The target was the PRC barrel domain of ribosome maturation factor RimM from Ligilactobacillus salivarius. Its binding site spanned several strands and their adjoining loops, a largely hydrophobic surface with some polar and charged residues.

Target sequence: DGNYYHHQIIGLDVFSEDNNYIGVIKEIMSPGANDVWVVKRKGSSDLLLPAIKDVIKKIDLEQNKVIIELLDGL

The starting binder was a nanobody (VHH) of 118 residues: EVQLVESGGGLVQPGGSLTLSCAASGFTIDKTLIAWYRQAPGKKRELVAAIFDELFILYMDSVKGRFTISRDNAKNSVYLQMNSLRAEDTAVYYCARLDFSSGFRWSWGQGTLVTVSS

Predicted starting complex, target first:
Amino acid sequence: DGNYYHHQIIGLDVFSEDNNYIGVIKEIMSPGANDVWVVKRKGSSDLLLPAIKDVIKKIDLEQNKVIIELLDGL
Amino acid sequence: EVQLVESGGGLVQPGGSLTLSCAASGFTIDKTLIAWYRQAPGKKRELVAAIFDELFILYMDSVKGRFTISRDNAKNSVYLQMNSLRAEDTAVYYCARLDFSSGFRWSWGQGTLVTVSS
């Protein structure tokens, strides 16, 4: 709970806390202490999500989804 | 103080090329994620390309094969080579960085205008 393999995260559907669909995680960058998740969105550019508590609110592997808080302007 | 200064924008014909530069100061680019974003009038800002190190480079689908992001650590600069330009590439291009060390804050330059027009 809190440590996940990349294959468990890639492919998850991404939702806001308001339950609005955002996209799907296609790739993870691991530059060091924290990962950045790359979210493919329909009709919009990829979204870069820092994988930190302030952004990643809930991971639900049973429902194949993750709940995030969107950062302003992105 | 962190600064990002974009340059190299201008007016170009479809099919032409431009090179954008992003000169950074107040931090070293080899330890942060640097991205180019663009914003056309009336549209949301969108990610164009990102670079962290030699192992992570990302492009939006519509620019793959046409745009190349690169960096020069000695000049503390990031570049966006834009080839085969199209009218839909017209936008203000912003250089931005994500600082992984202090709460994941984005810092933005002031932008450089690229106009692709016949």

Numbering is sequential along each chain and follows no antibody scheme. All structures and binding outcomes here were computed by a prediction model, and none was measured in an assay.

At the start, the binder's L33 (CDR1) and F52, F56 and L58 (CDR2) covered target M29, P31 and V38. In CDR3, F100, F104 and W106 lay across target P31, N34, V36, L48, P50, I52 and L74. From the framework, L47 made a backbone hydrogen bond to target S45, D61 formed a salt bridge with target K40, and K64 sat near the like charge of target K26. Each trial added a mutation to the current lead, the best design up to that point.

## Trial 1: F56Y

The modeled complex suggested that F56Y loosened binding relative to the starting design. This CDR2 ring rested on target M29 with or without the hydroxyl, which found no hydrogen-bond partner on the target. Binder L33 moved from target M29 to P31, and binder F100 lost target V36. These shifts may have cost something while the hydroxyl returned nothing. The mutation was dropped.

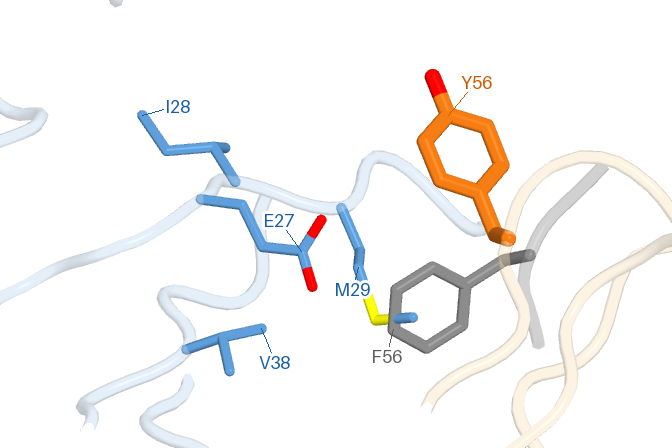
F56Y, with the old side chain in gray, the new one in orange, and target E27, I28, M29 and V38 in blue. Only one of the repeated predictions is pictured each time, with dashes for its possible hydrogen bonds; the text follows the consensus of the predictions, so the two can differ.

## Trial 2: F100Y

Judged against the current lead, the F100Y variant's predicted hold was probably looser. In CDR3, phenylalanine had packed against target P31 and V36, whereas tyrosine only grazed N34. Binder W106 also lost target L48, although CDR2 gained some packing. A hydroxyl may be poorly suited to that nonpolar patch, and F100 was retained.

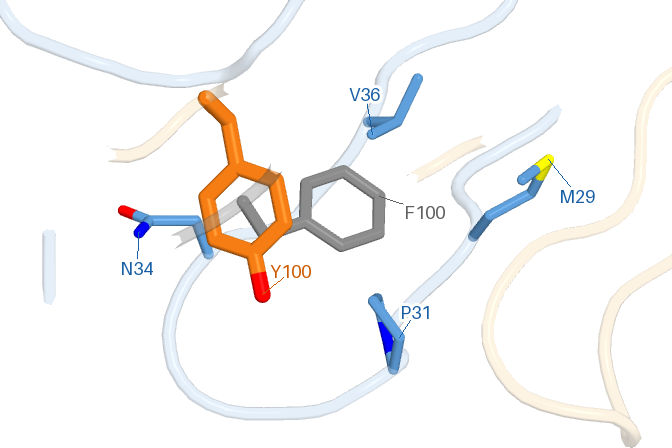
F100Y beside target M29, P31, N34 and V36.

## Trial 3: F56S

F56S was predicted to be about neutral for binding. Serine gave up the ring's packing on target M29 and only brushed M29, S30 and P31. Binder L58 picked up target M29, however, and binder D61 gained a salt bridge to target K26, which may have compensated. The current lead was unchanged.

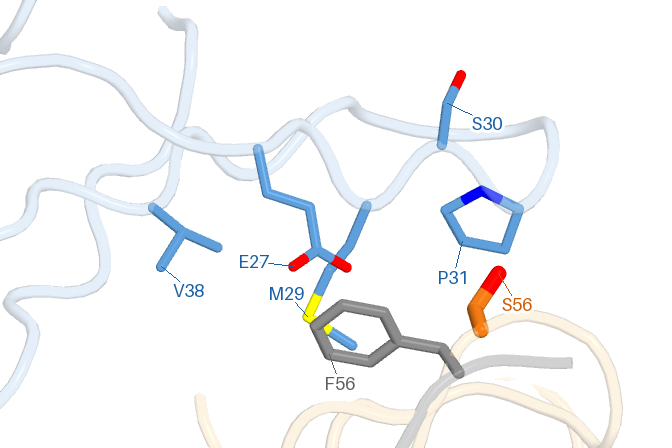
F56S with target E27, M29, S30, P31 and V38.

## Trial 4: L58W

Modeling suggested that L58W weakened binding compared with the current lead. The CDR2 leucine had rested on target V38. With tryptophan, the binder could not be placed reliably, so there were no new contacts to interpret. The indole may have been too bulky, and it was not kept.

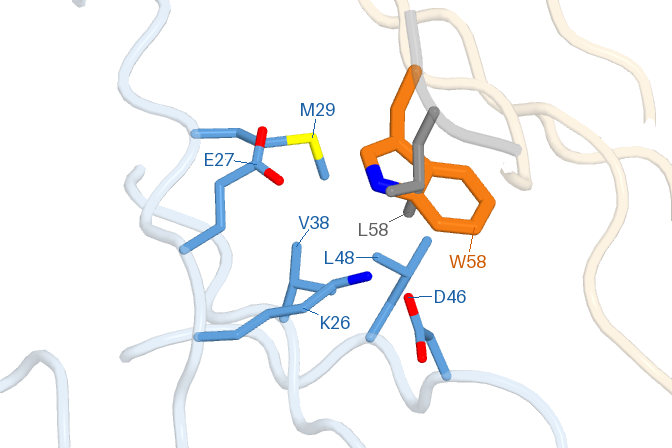
L58W near target M29, V38, D46 and L48.

## Trial 5: G103L

The G103L variant's computed hold was neither firmer nor looser than the current lead's. This CDR3 glycine had no stable target contact, and leucine only skimmed target D54, a poor partner for a hydrocarbon side chain. Binder F100 gained a backbone hydrogen bond to target N34, while binder F104 lost target N34 and I52. Gains and losses apparently balanced, and glycine stayed.

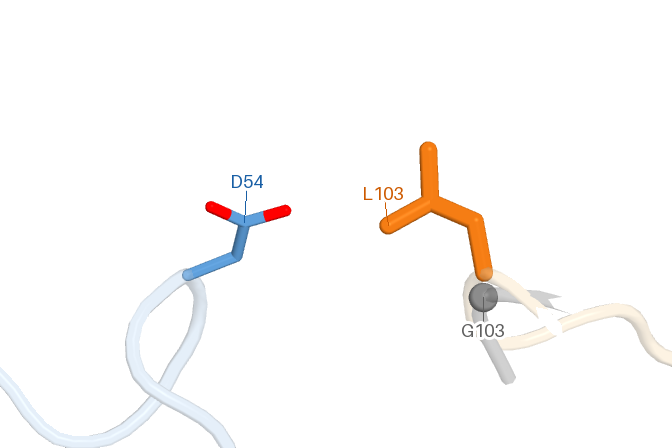
G103L next to target D54.

## Trial 6: L98M

L98M was favorable for predicted binding. Leucine at this CDR3 position had scarcely reached target V36 and P50, whereas methionine packed against both and against L48. Its longer, unbranched side chain probably reached further into this hydrophobic patch. Nearby, binder F100 traded target P31 for N34. The L98M variant became the current lead.

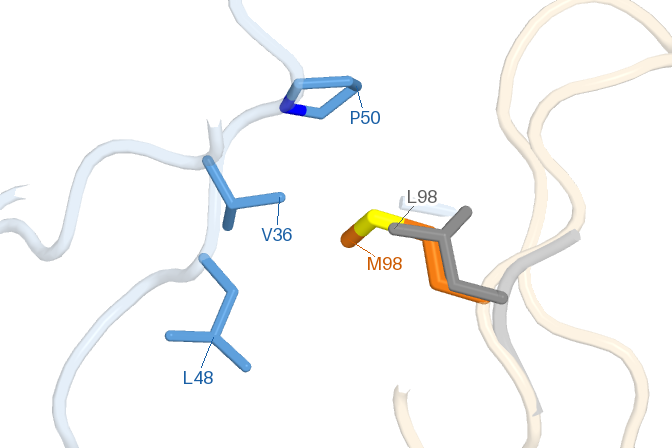
L98M with target V36, L48 and P50.

## Trial 7: F56I

The modeled complex indicated looser binding for F56I than for the current lead. Phenylalanine had lain against target E27 and M29, and isoleucine met M29 and P31 instead. Binder M98 also lost target V36 and L48, suggesting that swapping a flat ring for a branched side chain disturbed packing beyond CDR2. The mutation was discarded.

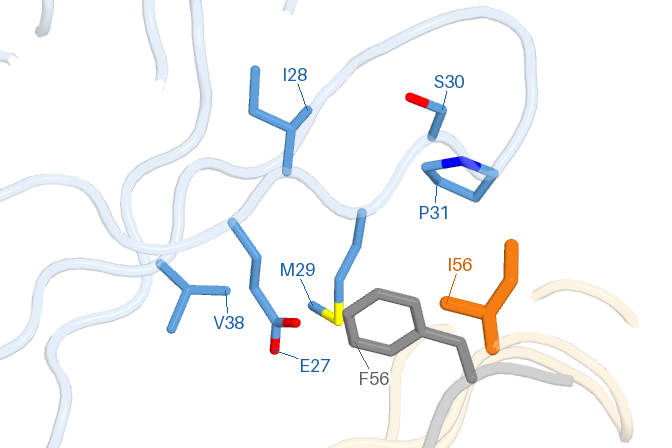
F56I alongside target E27, M29, S30 and P31.

## Trial 8: L58Y

Against the current lead, the L58Y variant's predicted hold was about the same. Tyrosine kept leucine's contact with target V38, added M29 and D46, and hydrogen-bonded to D46. Elsewhere, binder L33 lost target M29 and binder W106 lost target L74, which may have offset the local gains. L58 was retained.

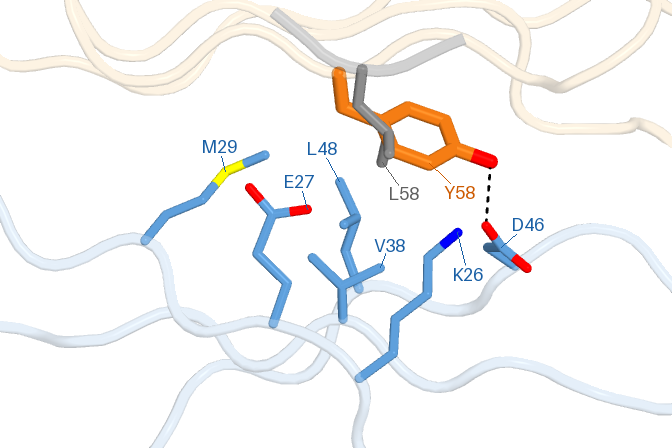
L58Y among target M29, V38, D46 and L48.

## Trial 9: W106L

W106L was computed to be unfavorable for binding. The CDR3 tryptophan had spanned target L48 and L74, while leucine met only G73. Binder M98 gained target L74 but left V36 and P50. New backbone hydrogen bonds from CDR3 to target N34 apparently did not repay the lost hydrophobic packing, and the mutation was dropped.

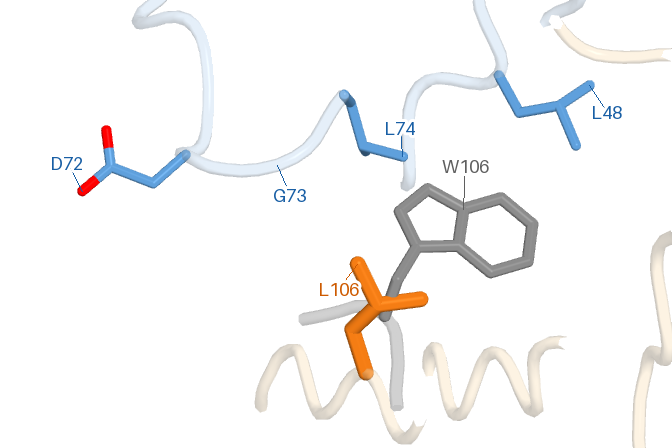
W106L with target L48, D72, G73 and L74.

## Trial 10: W106M

The model suggested that W106M left binding essentially unchanged. Methionine lacked tryptophan's packing on target L48 and L74 and only grazed G73. Binder M98 lost target P50 but, unlike with W106L, kept V36, and binder E46 and M60 gained target S45. Methionine may have disturbed its neighbors less than leucine, though the contacts explained the tolerance only partly. W106 stayed.

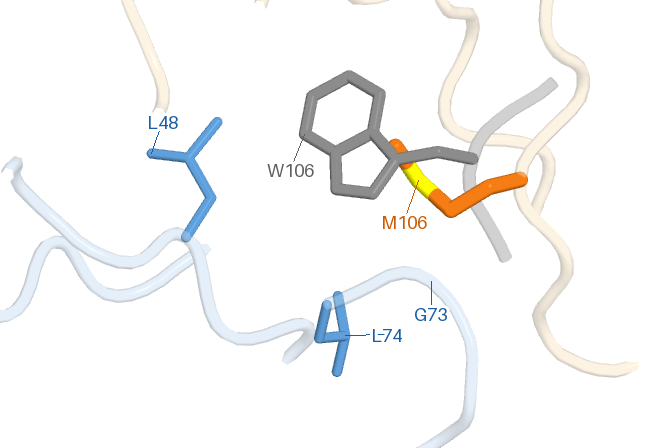
W106M beside target L48, G73 and L74.

## Trial 11: F56Y

Judged against the current lead, which now carried M98, the F56Y variant's predicted hold was far firmer. Phenylalanine had contacted target E27 and M29. Tyrosine lay along M29, S30 and P31 and hydrogen-bonded to the S30 backbone. Binder F52, D53 and F104 gained target V36, P31 and V55, respectively.

A ring with a polar edge seemed to suit this loop, which offered both nonpolar surface and accessible backbone. The same mutation had been unfavorable in trial 1, and only L98M separated the two backgrounds, so M98 may have seated the binder in a way that let tyrosine engage the loop. L98M/F56Y became the current lead.

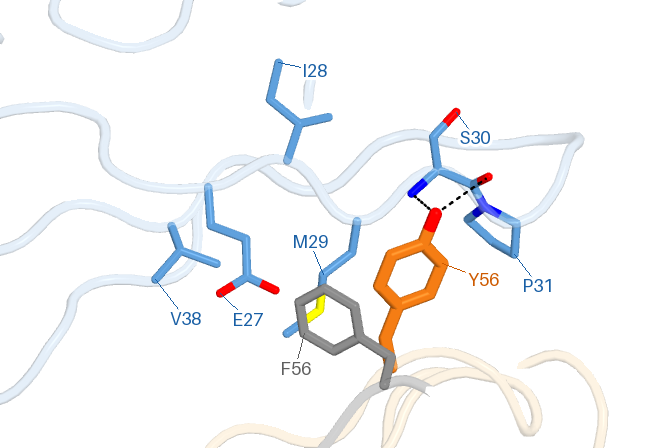
F56Y with target E27, M29, S30 and P31.

## Trial 12: L58K

L58K was strongly unfavorable for predicted binding. Leucine had covered target M29 and V38, and the lysine variant gave no dependable binding geometry. A plausible reason was the cost of placing a charge against those nonpolar side chains. The mutation was rejected.

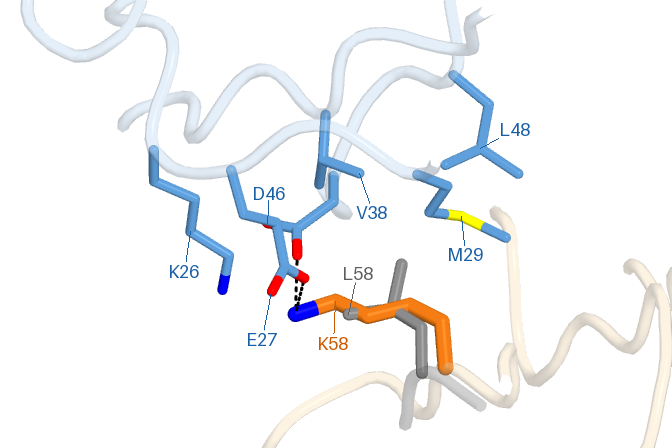
L58K near target K26, E27, M29 and V38.

## Trial 13: Y56T

The modeled complex suggested that Y56T greatly loosened binding versus the current lead. Threonine kept target M29 but lost S30, P31 and the hydrogen bond. Binder F52 also came off target M29 and V36, and binder L33 off target L48. A hydroxyl on so short a side chain apparently could not stand in for tyrosine, which was retained.

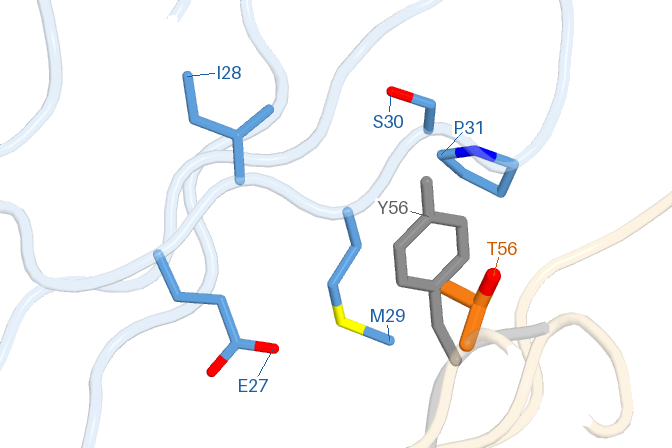
Y56T alongside target M29, S30 and P31.

## Trial 14: Y56S

The Y56S variant's computed hold was far looser than the current lead's. Where tyrosine had followed the target loop, serine made only glancing contact with target M29, and binder L33 and F52 lost the same packing as with threonine. Serine had matched phenylalanine in trial 3, but this position now seemed to support much more of the interface. It was not kept.

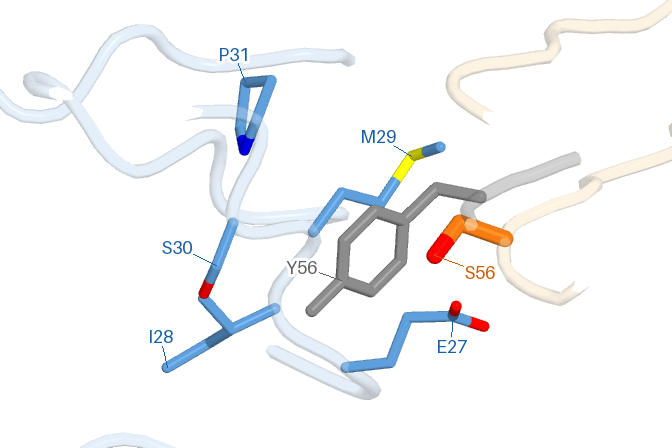
Y56S with target E27, M29, S30 and P31.

## Trial 15: Y56L

Y56L was predicted to be highly unfavorable for binding. Leucine only brushed target M29, S30 and P31 and could not supply tyrosine's hydrogen bond. Binder L33 and F52 again lost packing. Hydrophobic bulk alone appeared insufficient here, and the current lead stood.

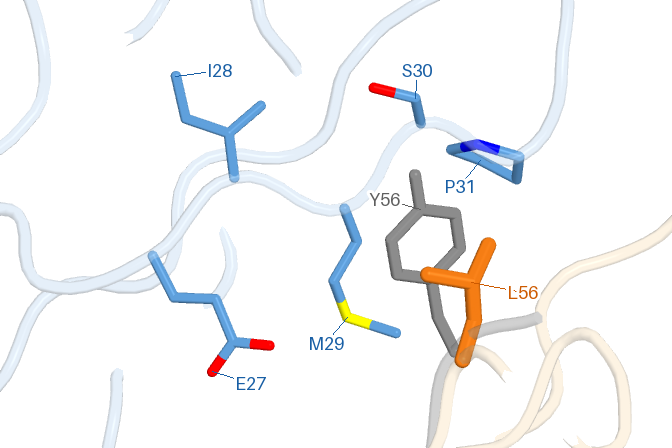
Y56L beside target M29, S30 and P31.

## Trial 16: Y56H

Modeling suggested that Y56H did not appreciably change binding. Histidine preserved the packing on target M29, S30 and P31 without the hydrogen bond to S30. Binder D53 lost target P31, while binder S102 and G103 gained hydrogen bonds to target D54. A flat, polar ring may therefore have mattered more than the specific bond, although the CDR3 gains could have compensated. Y56 stayed.

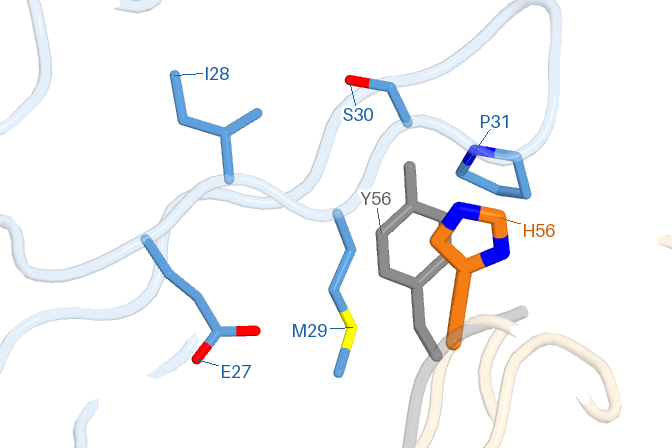
Y56H with target I28, M29, S30 and P31.

## Trial 17: F104Y

Compared with the current lead, the F104Y variant's predicted hold was firmer. The CDR3 phenylalanine had packed against target P50 and V55. Tyrosine kept both, added L49, L70, D72 and L74, and hydrogen-bonded to the target's L48 backbone. Binder F100 gained target V36, and binder G103 made a backbone hydrogen bond to target D54. The hydroxyl probably anchored the ring within this mostly hydrophobic patch. L98M/F56Y/F104Y became the current lead.

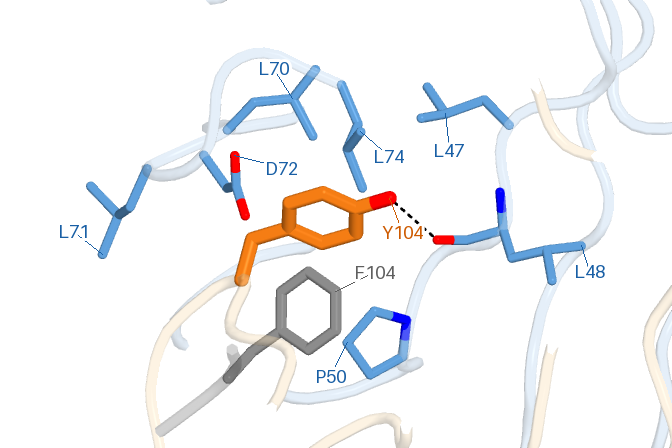
F104Y among target L48, P50, L70, D72 and L74.

## Trial 18: L55G

L55G was very unfavorable for computed binding. The CDR2 leucine had rested on target P31, while glycine made no lasting contact and the binder shifted on the target. Binder L33 lost target V36 and L48, binder Y37 lost target L74, and binder Y56 gained a hydrogen bond to target E27. Lost packing, added loop flexibility or both may have caused the shift. The mutation was dropped.

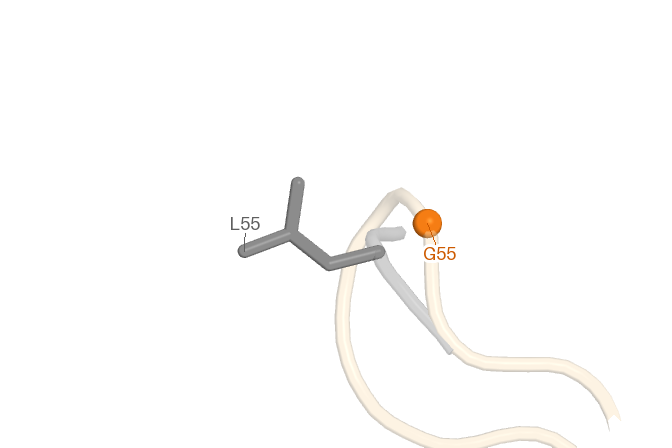
L55G, with the old binder laid onto the new pose and no target residue close enough to be drawn.

## Final design

The best design was L98M/F56Y/F104Y. It was predicted to bind far better than the starting nanobody, and its interface was modeled with confidence.

Final sequence: EVQLVESGGGLVQPGGSLTLSCAASGFTIDKTLIAWYRQAPGKKRELVAAIFDELYILYMDSVKGRFTISRDNAKNSVYLQMNSLRAEDTAVYYCARMDFSSGYRWSWGQGTLVTVSS

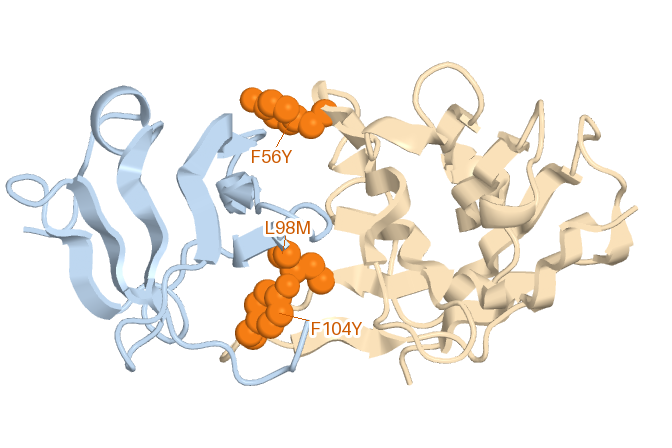
The whole final complex, with the target in pale blue, the binder in pale orange, and the side chains changed by L98M/F56Y/F104Y as orange spheres.

## What this target wants from a binder

The predictions favored broad hydrophobic coverage, with polar rings where target backbone was within reach. Binder position 56 did best with tyrosine or histidine along target M29, S30 and P31, a preference seen with M98 present. Position 98 favored methionine over leucine against target V36, L48 and P50. Position 104 favored tyrosine, bonded to the target's L48 backbone and packed among P50, V55, L70 and L74.

Around these, the models supported leucine at binder positions 55 and 58, probably phenylalanine at 100, and tryptophan at 106. Tyrosine at 58 and methionine at 106 were tolerated without gain. The framework also took part, though it was never mutated: binder R45 and D61 formed salt bridges with target D72 and K40, respectively, and binder Y37 and W108 lay against target L74.

The predictions argued against small or aliphatic replacements for binder Y56, tryptophan or lysine at 58, glycine at 55 and leucine at 106. Changing phenylalanine to tyrosine was favored only where the new side chain found a backbone partner on the target, and that could depend on a residue in another binder loop.